# Editing a minibinder against a sigma-70 region 4 protein

The surface that our binder covered was a stretch of helices, rich in leucine, valine and methionine, with polar and charged side chains among them. It belonged to an RNA polymerase sigma-70 region 4 domain-containing protein from Acidimicrobiia. Nothing here was measured; every structure and every outcome was predicted.

The target: MTAIDDPTARLVQALSDLEAAAQANVQRTRELQRRARALSRSLQAGKNIVDLVTSEEPPRMVELVTSNMAALETTGAEFRAAEALALRAEGLTIEAIADLFGVTRQRISALLKQKAAEPS

The starting minibinder, 67 residues long: MEKEIEELLEEIKQVPNMSEDEFFELYDRVVKLYKKAIEEGDSESIETLLKLLMIMNELYMKFFLIH

Structure prediction before any mutation:
Amino acid sequence: MTAIDDPTARLVQALSDLEAAAQANVQRTRELQRRARALSRSLQAGKNIVDLVTSEEPPRMVELVTSNMAALETTGAEFRAAEALALRAEGLTIEAIADLFGVTRQRISALLKQKAAEPS
Amino acid sequence: MEKEIEELLEEIKQVPNMSEDEFFELYDRVVKLYKKAIEEGDSESIETLLKLLMIMNELYMKFFLIH
Repeated sequence: MTAIDDPTARLVQALSDLEAAAQANVQRTRELQRRARALSRSLQAGKNIVDLVTSEEPPRMVELVTSNMAALETTGAEFRAAEALALRAEGLTIEAIADLFGVTRQRISALLKQKAAEPS
Repeated sequence: MEKEIEELLEEIKQVPNMSEDEFFELYDRVVKLYKKAIEEGDSESIETLLKLLMIMNELYMKFFLIH
């Protein structure tokens, strides 16, 4: 039995991936904060904000925010799909799951069709 | 650009009531305007929009990470 075929194993993996994404997001947010403080000091020293943001080395501050959101969107979507699948396997109807998630039955049907994300 | 930023700030008050799709649509508009502010050299808008990007980073985790 593969992780895709076992709802509990899929959910455990999805939780692990979500935890790792959250840890990475904390680190990227700390880096954002460090860069925001450095930017503030540069502005106080009279430097031009346009020059500062256009000379940013990758990853840029906006890219750190985008990466945080993309990582959590991806792992959150897999977690919701794995959670819906586990609830379905426990016998909940699609309607009951939709009520729990606060979404339509069509949305739960779509979640139940999602293929497990491949570990890289 | 000031009017567009005021509209974004008003919409961000509604984040607790947004769907995730609506939140990402709003985020994309903030990023687009931030890039435009850089192209135009609009220093005040750059500062405001950077702060907004950081606020949206925190709001996403608060309201959308789990359901």

Let's walk along the starting interface. At one end, binder I38 and I46 met a patch formed by target I49, V50 and V53. In the middle, binder F23, F24, Y27 and Y60 gathered around target M69. At the far end, the binder's tail reached target L72 and F101, and binder E20 made a salt bridge with target R80. Each round edited the best design so far, which I'll call the incumbent.

## Round 1: E11R/I46A/K62E

Binder I46, on helix 3, rested against target I49, V50 and V53, while E11 on helix 1 and K62 on helix 3 had no lasting contacts. Together, the edits left a far weaker binder in the prediction.

A46 reached only target I49, and binder Y27 and L53 lost their packing on target T66 and V62, respectively. The two charge reversals made no steady contacts, but their effect could not be separated from the lost packing.

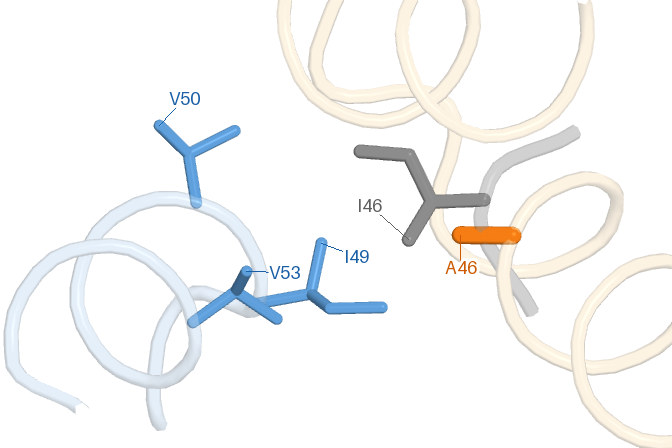
I46A beside target I49, V50 and V53, with the old side chain gray, the new one orange and target residues blue. These views use one predicted model apiece and draw its polar contacts as dashes; the text counts only contacts that most of the models share.

## Round 2: F24H/I46A/E47M

The same trimming of I46 came with edits to F24, on helix 2 against target M69 and E73, and E47, on helix 3 against target I49. This form was predicted to perform better than the starting design, and it became the incumbent.

H24 hydrogen-bonded to target E73, M47 settled on target L39 and L43, and A46 just grazed target I49. A polar partner for a carboxylate and a greasy one for leucines were both plausible gains, though no single edit could take the credit.

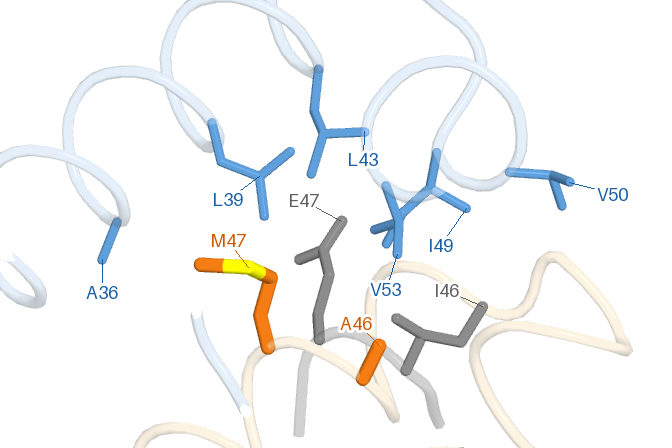
E47M and I46A with target A36, L39, L43, I49, V50 and V53.

## Round 3: L53E/M61Q/F64P

Along binder helix 3, L53 touched target V65, M61 touched target L72, and the backbone of F64 hydrogen-bonded to target R80. With these edits included, the binder was expected to fall far short of the incumbent.

No reliable bound arrangement emerged. Polar groups on hydrophobic contacts could have been responsible, as could a proline distorting the end of the helix.

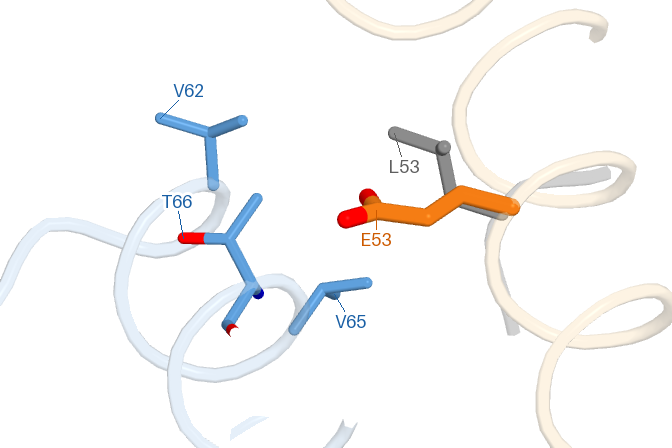
L53E, laid onto the earlier design's pose, near target V62, V65 and T66.

## Round 4: F23W/L65D

Binder F23, on helix 2, leaned on target M69. In the tail, L65 touched target L18 and L72, and its backbone bonded to target R80. The pair's predicted affinity was severely compromised.

The binder could not be placed with confidence. Perhaps tryptophan crowded the centre, or aspartate paid too much to shed water beside the target's leucines.

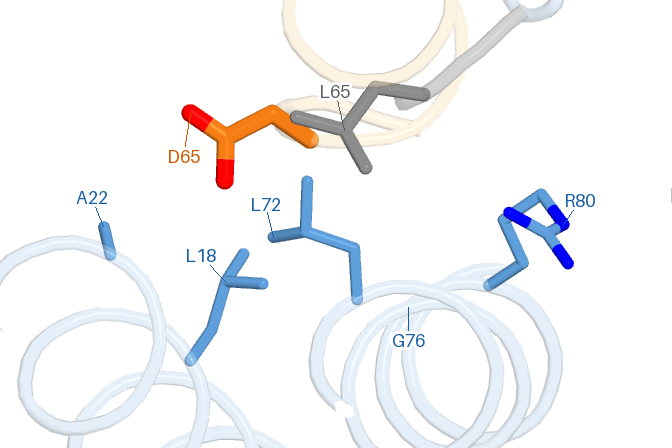
L65D with target L18, A22, L72, G76 and R80.

## Round 5: Y60F/I66R

Binder Y60, on helix 3, lay across target M69, L72 and E73, and I66 in the tail met target F79. This variant's computed affinity was lower than the incumbent's.

F60 kept the tyrosine's partners, whereas R66 only brushed target F79 and E83. That pointed toward lost hydrophobic packing in the tail, although this round did not isolate it.

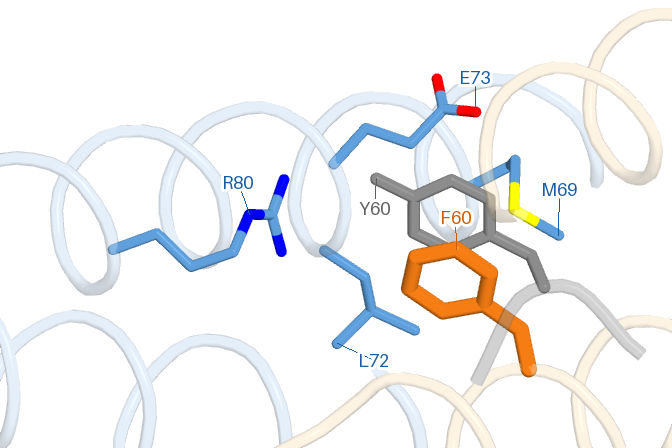
Y60F with target M69, L72, E73 and R80.

## Round 6: L9I

Binder L9 sat on helix 1, with no steady hold on the target. L9I left an about equally good binder, as modelled, and was not kept.

Isoleucine found no target partner either, so this conservative swap probably went unfelt at the interface.

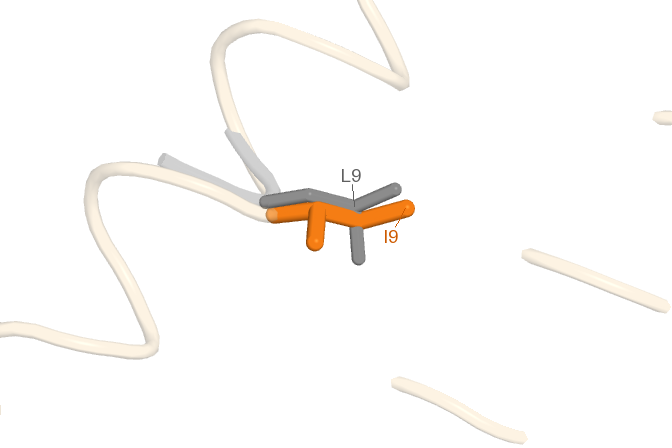
L9I, with no target residue near enough to be drawn.

## Round 7: Y27E/L53R/Y60A

Binder Y27, on helix 2, touched target M69 and hydrogen-bonded to the backbone of target V65. Binder L53 also met V65, and Y60 covered target M69, L72 and E73. Against the target, this form was predicted to perform far worse than the incumbent.

There was no trustworthy pose to inspect. My inference is that removing rings and adding charges stripped away much of the interface's hydrophobic centre.

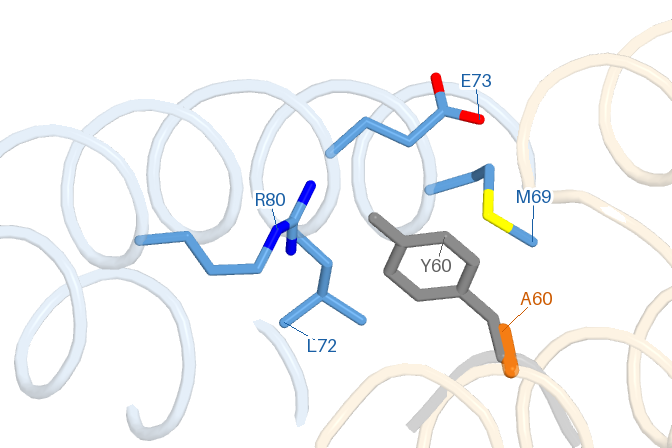
Y60A, laid onto the earlier design's pose, near target M69, L72, E73 and R80.

## Round 8: Y27L

Here binder Y27 changed alone, from its seat against target M69 and the backbone of V65. As long as leucine stood there, the binder was expected to underperform the incumbent by a wide margin.

L27 still touched target M69, but the hydrogen bond vanished, binder V31 shifted from target T66 to V62, and binder E20 came near the like-charged target E73. Hydrophobicity alone seemed insufficient; leucine may have lacked the reach and flat face of a ring.

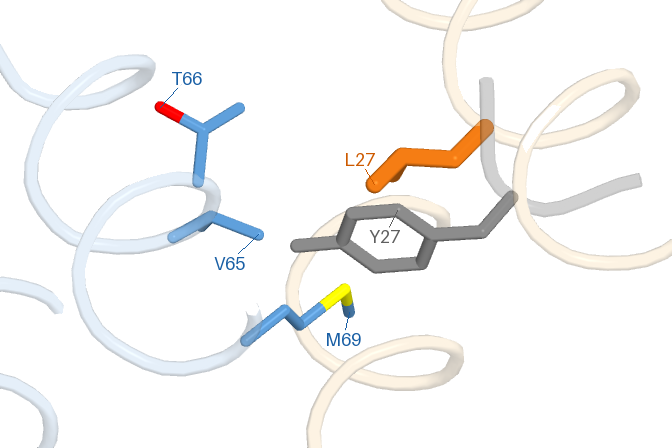
Y27L with target V65, T66 and M69.

## Round 9: I38V/Y60F

Binder I38, on helix 2, contacted target I49 and V53, while Y60 spanned target M69, L72 and E73. Predicted affinity improved, and both edits passed into the new incumbent.

V38 retained only target V53, and F60 kept the same neighbours. The contacts offered no clear explanation for the gain.

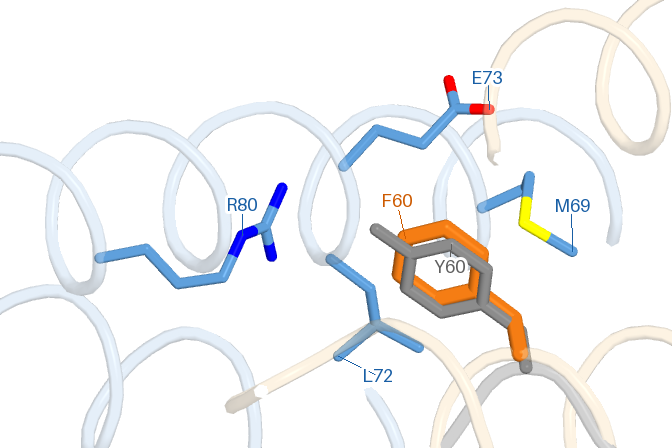
Y60F beside target M69, L72, E73 and R80.

## Round 10: F60Y

This edit returned the hydroxyl to binder F60, which lay on target M69, L72 and E73. The variant's computed affinity was similar to the incumbent's, so F60 stayed.

Y60 packed on the same residues, while binder Y27 moved its hydrogen bonding from target V65 to T66. Either ring apparently served, which made I38V the likelier source of the previous gain.

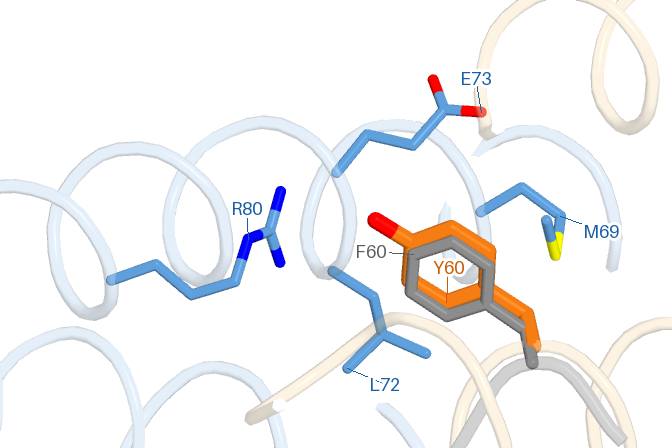
F60Y with target M69, L72, E73 and R80.

## Round 11: Y34W/M47V/M61W

Binder Y34, on helix 2, touched target V62. On helix 3, M47 touched target L39 and L43, and binder M61 touched target L72. The edits left a much weaker predicted binder.

W34 held its contact and W61 added target A22, but V47 scarcely reached target L43. Hydrogen bonds from binder N57 to target N25 and from the L65 backbone to target R80 disappeared. Valine may have been too short, or the tryptophans too bulky for the binder to seat properly.

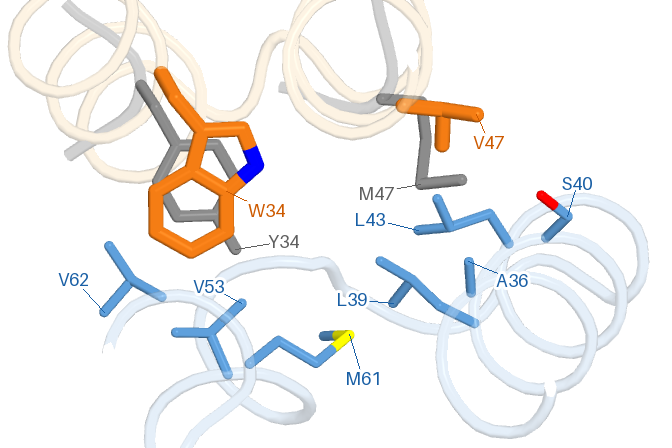
M47V and Y34W with target residues including L39, L43, V53 and V62.

## Round 12: E39K/A46K

Binder E39, on helix 2, only skimmed target V50, as A46 did target I49. The double-lysine form performed far worse than the incumbent in the prediction.

Its position on the target was uncertain. Binder position 46 faced a hydrophobic patch where lysine would plausibly be unwelcome, though the charge reversal at 39 may also have mattered.

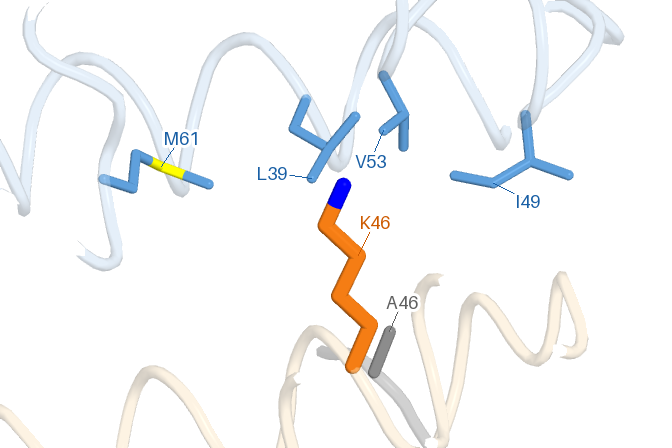
A46K with target L39, I49, V53 and M61.

## Round 13: M61I

Binder M61, late in helix 3, rested on target L72. With M61I included, the binder was expected to track the incumbent closely, and methionine was retained.

I61 touched the same leucine, suggesting that either medium-sized hydrophobic side chain could do the job.

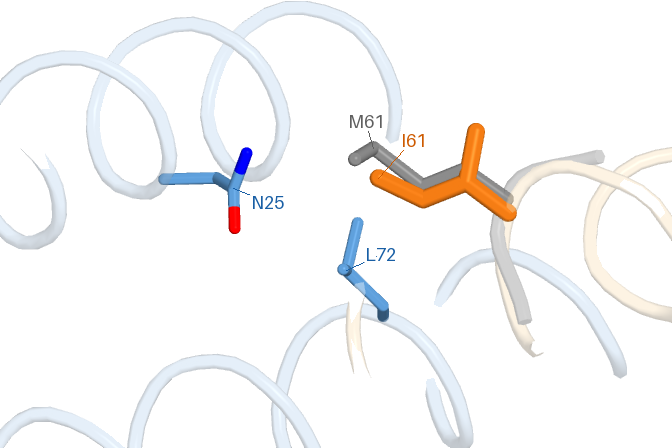
M61I with target N25 and L72.

## Round 14: H67T

The binder's last residue, H67, hydrogen-bonded to target E83 and lay against target F101. With threonine there, modelled affinity was compromised.

T67 made only glancing contact with target R80, and the binder's L65 backbone lost its bond to that arginine. Histidine probably anchored the tail by offering a ring and a polar group together.

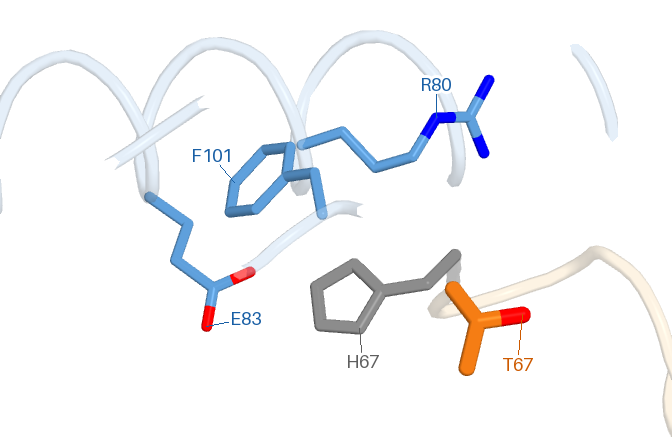
H67T with target R80, E83 and F101.

## Round 15: Y27F

Binder Y27 was packed against target V65 and M69, with a hydrogen bond to the V65 backbone. The variant's predicted affinity was higher than the incumbent's, and it took over.

F27 gave up that bond and nestled against target V65, T66 and M69. Set beside Y27L, this suggested that the ring was what counted. A partly buried hydroxyl can cost more in lost water contacts than its hydrogen bond repays.

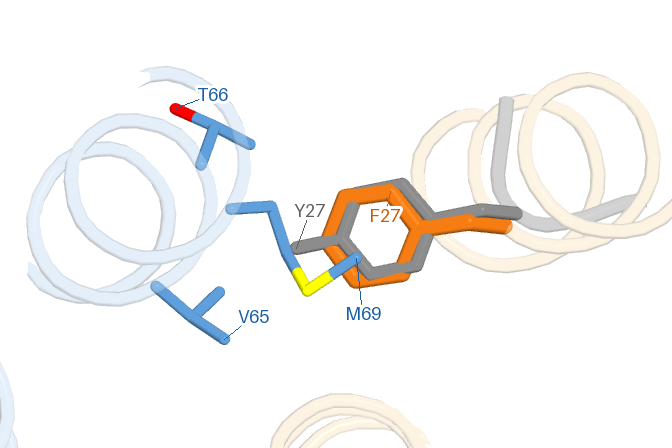
Y27F with target V65, T66 and M69.

## Round 16: M47W/L53Y/M54Y

On binder helix 3, M47 lay among target A36, L39, S40 and L43, while L53 met target V65 and M54 met target L32. The three aromatics left the binder far weaker, by computation.

No convincing pose was found. The large rings likely overfilled the space between the helices, though I cannot single one out.

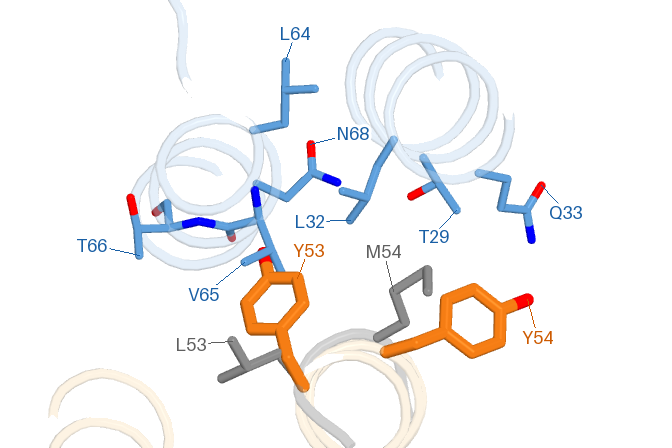
L53Y and M54Y, laid onto the earlier design's pose, near target residues including T29, L32, V65 and N68.

## Round 17: Y34M/I66E/H67M

Binder Y34 sat on target V62, I66 on target F79, and H67 against target E83 and F101. This form was predicted to perform much worse than the incumbent.

M34 hardly reached target V62, and E66 had no stable partner. M67 packed against target R80 and F101, but the backbones of binder F64 and L65 both let go of R80. A loosened tail and thinner packing on helix 2 could each have contributed.

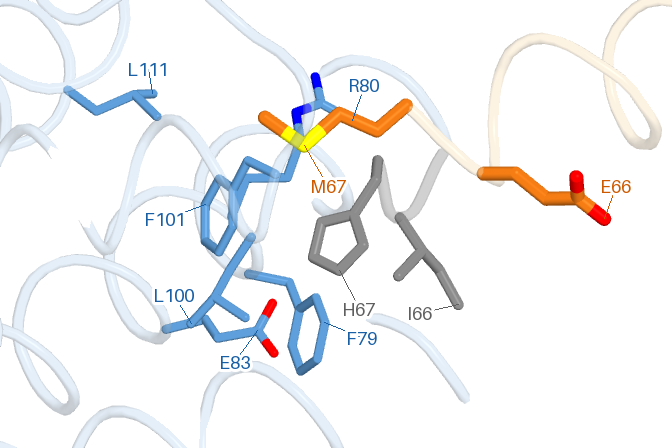
H67M and I66E with target residues including F79, R80, E83 and F101.

## Round 18: F64W/H67M

Binder F64 held target R80 through its backbone, and H67 engaged target E83 and F101. As long as both edits were present, the binder was expected to underperform the incumbent.

W64 kept the backbone bond and gained target L18, L72 and G76. However, M67 merely grazed target R80 and R107, and binder L65 lost target L72. The tryptophan may have displaced its neighbour, while methionine failed to replace histidine's hydrogen bond.

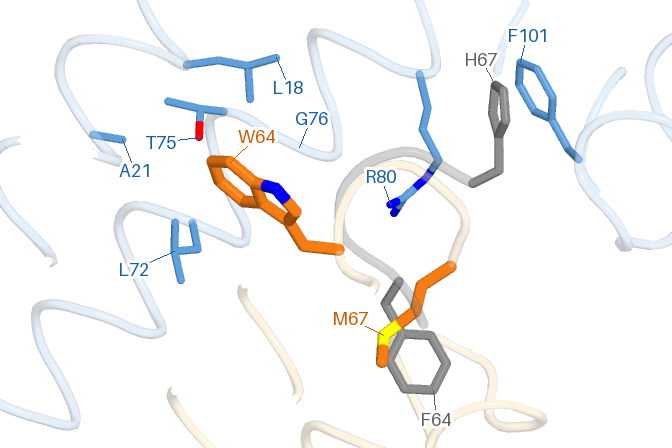
F64W and H67M with target residues including L18, L72, G76, R80 and F101.

## Round 19: A46W

Binder A46, early in helix 3, was only just in touch with target I49. Predicted affinity for A46W was compromised, and the incumbent stood.

W46 reached target L39, I49, V53 and M61, but binder S43 lost target I49 and binder M47 lost target L43. The ring seemed to win its contacts at its neighbours' expense.

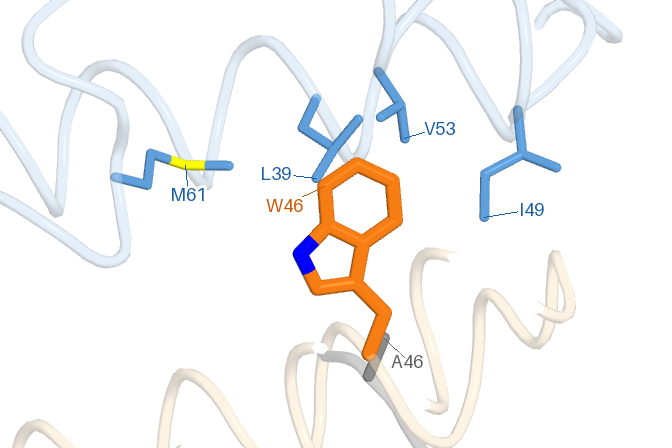
A46W with target L39, I49, V53 and M61.

## F24H/Y27F/I38V/I46A/E47M/Y60F

The best design overall came from round 15 and carried the edits of rounds 2 and 9 as well. It was predicted to bind far better than the start, with a confidently modelled interface.

Its sequence: MEKEIEELLEEIKQVPNMSEDEFHELFDRVVKLYKKAVEEGDSESAMTLLKLLMIMNELFMKFFLIH

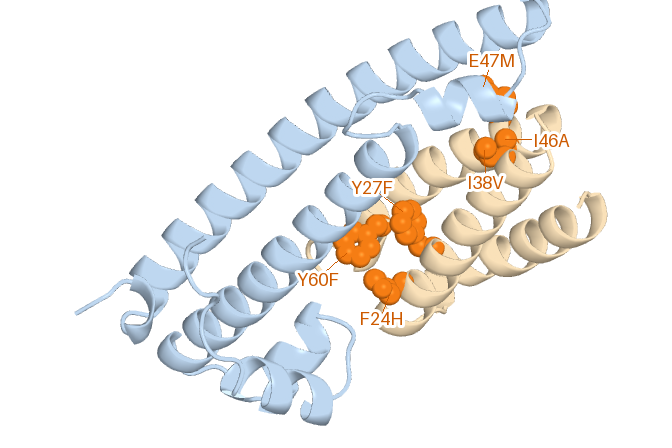
The whole final complex, with the target pale blue, the binder pale orange and side chains that differ from the start as orange spheres.

So what did this target want? At the centre, the predictions favored aromatic rings around target M69: binder F23, phenylalanine ahead of tyrosine at 27, and either of those at 60. Beside them, binder H24 offered target E73 a hydrogen bond, though its benefit was never isolated.

Toward target L39, L43 and V53, they favored modest hydrophobic side chains: valine at binder position 38, and methionine at 47 accompanied by alanine at 46. Binder Y34, L50, L53 and M54 continued that hydrophobic face, N57 bonded to target N25, and methionine or isoleucine at 61 covered target L72. In the tail, they favored hydrophobic L65 and I66, backbone bonds to target R80, and histidine at 67 against target E83 and F101.

The predictions argued against leucine at binder position 27, tryptophan at 46 and threonine at 67. Less directly, because those edits came in groups, they also argued against charges facing hydrophobic patches and extra bulk along helix 3. They favored side chains that fitted while leaving their neighbours' contacts intact.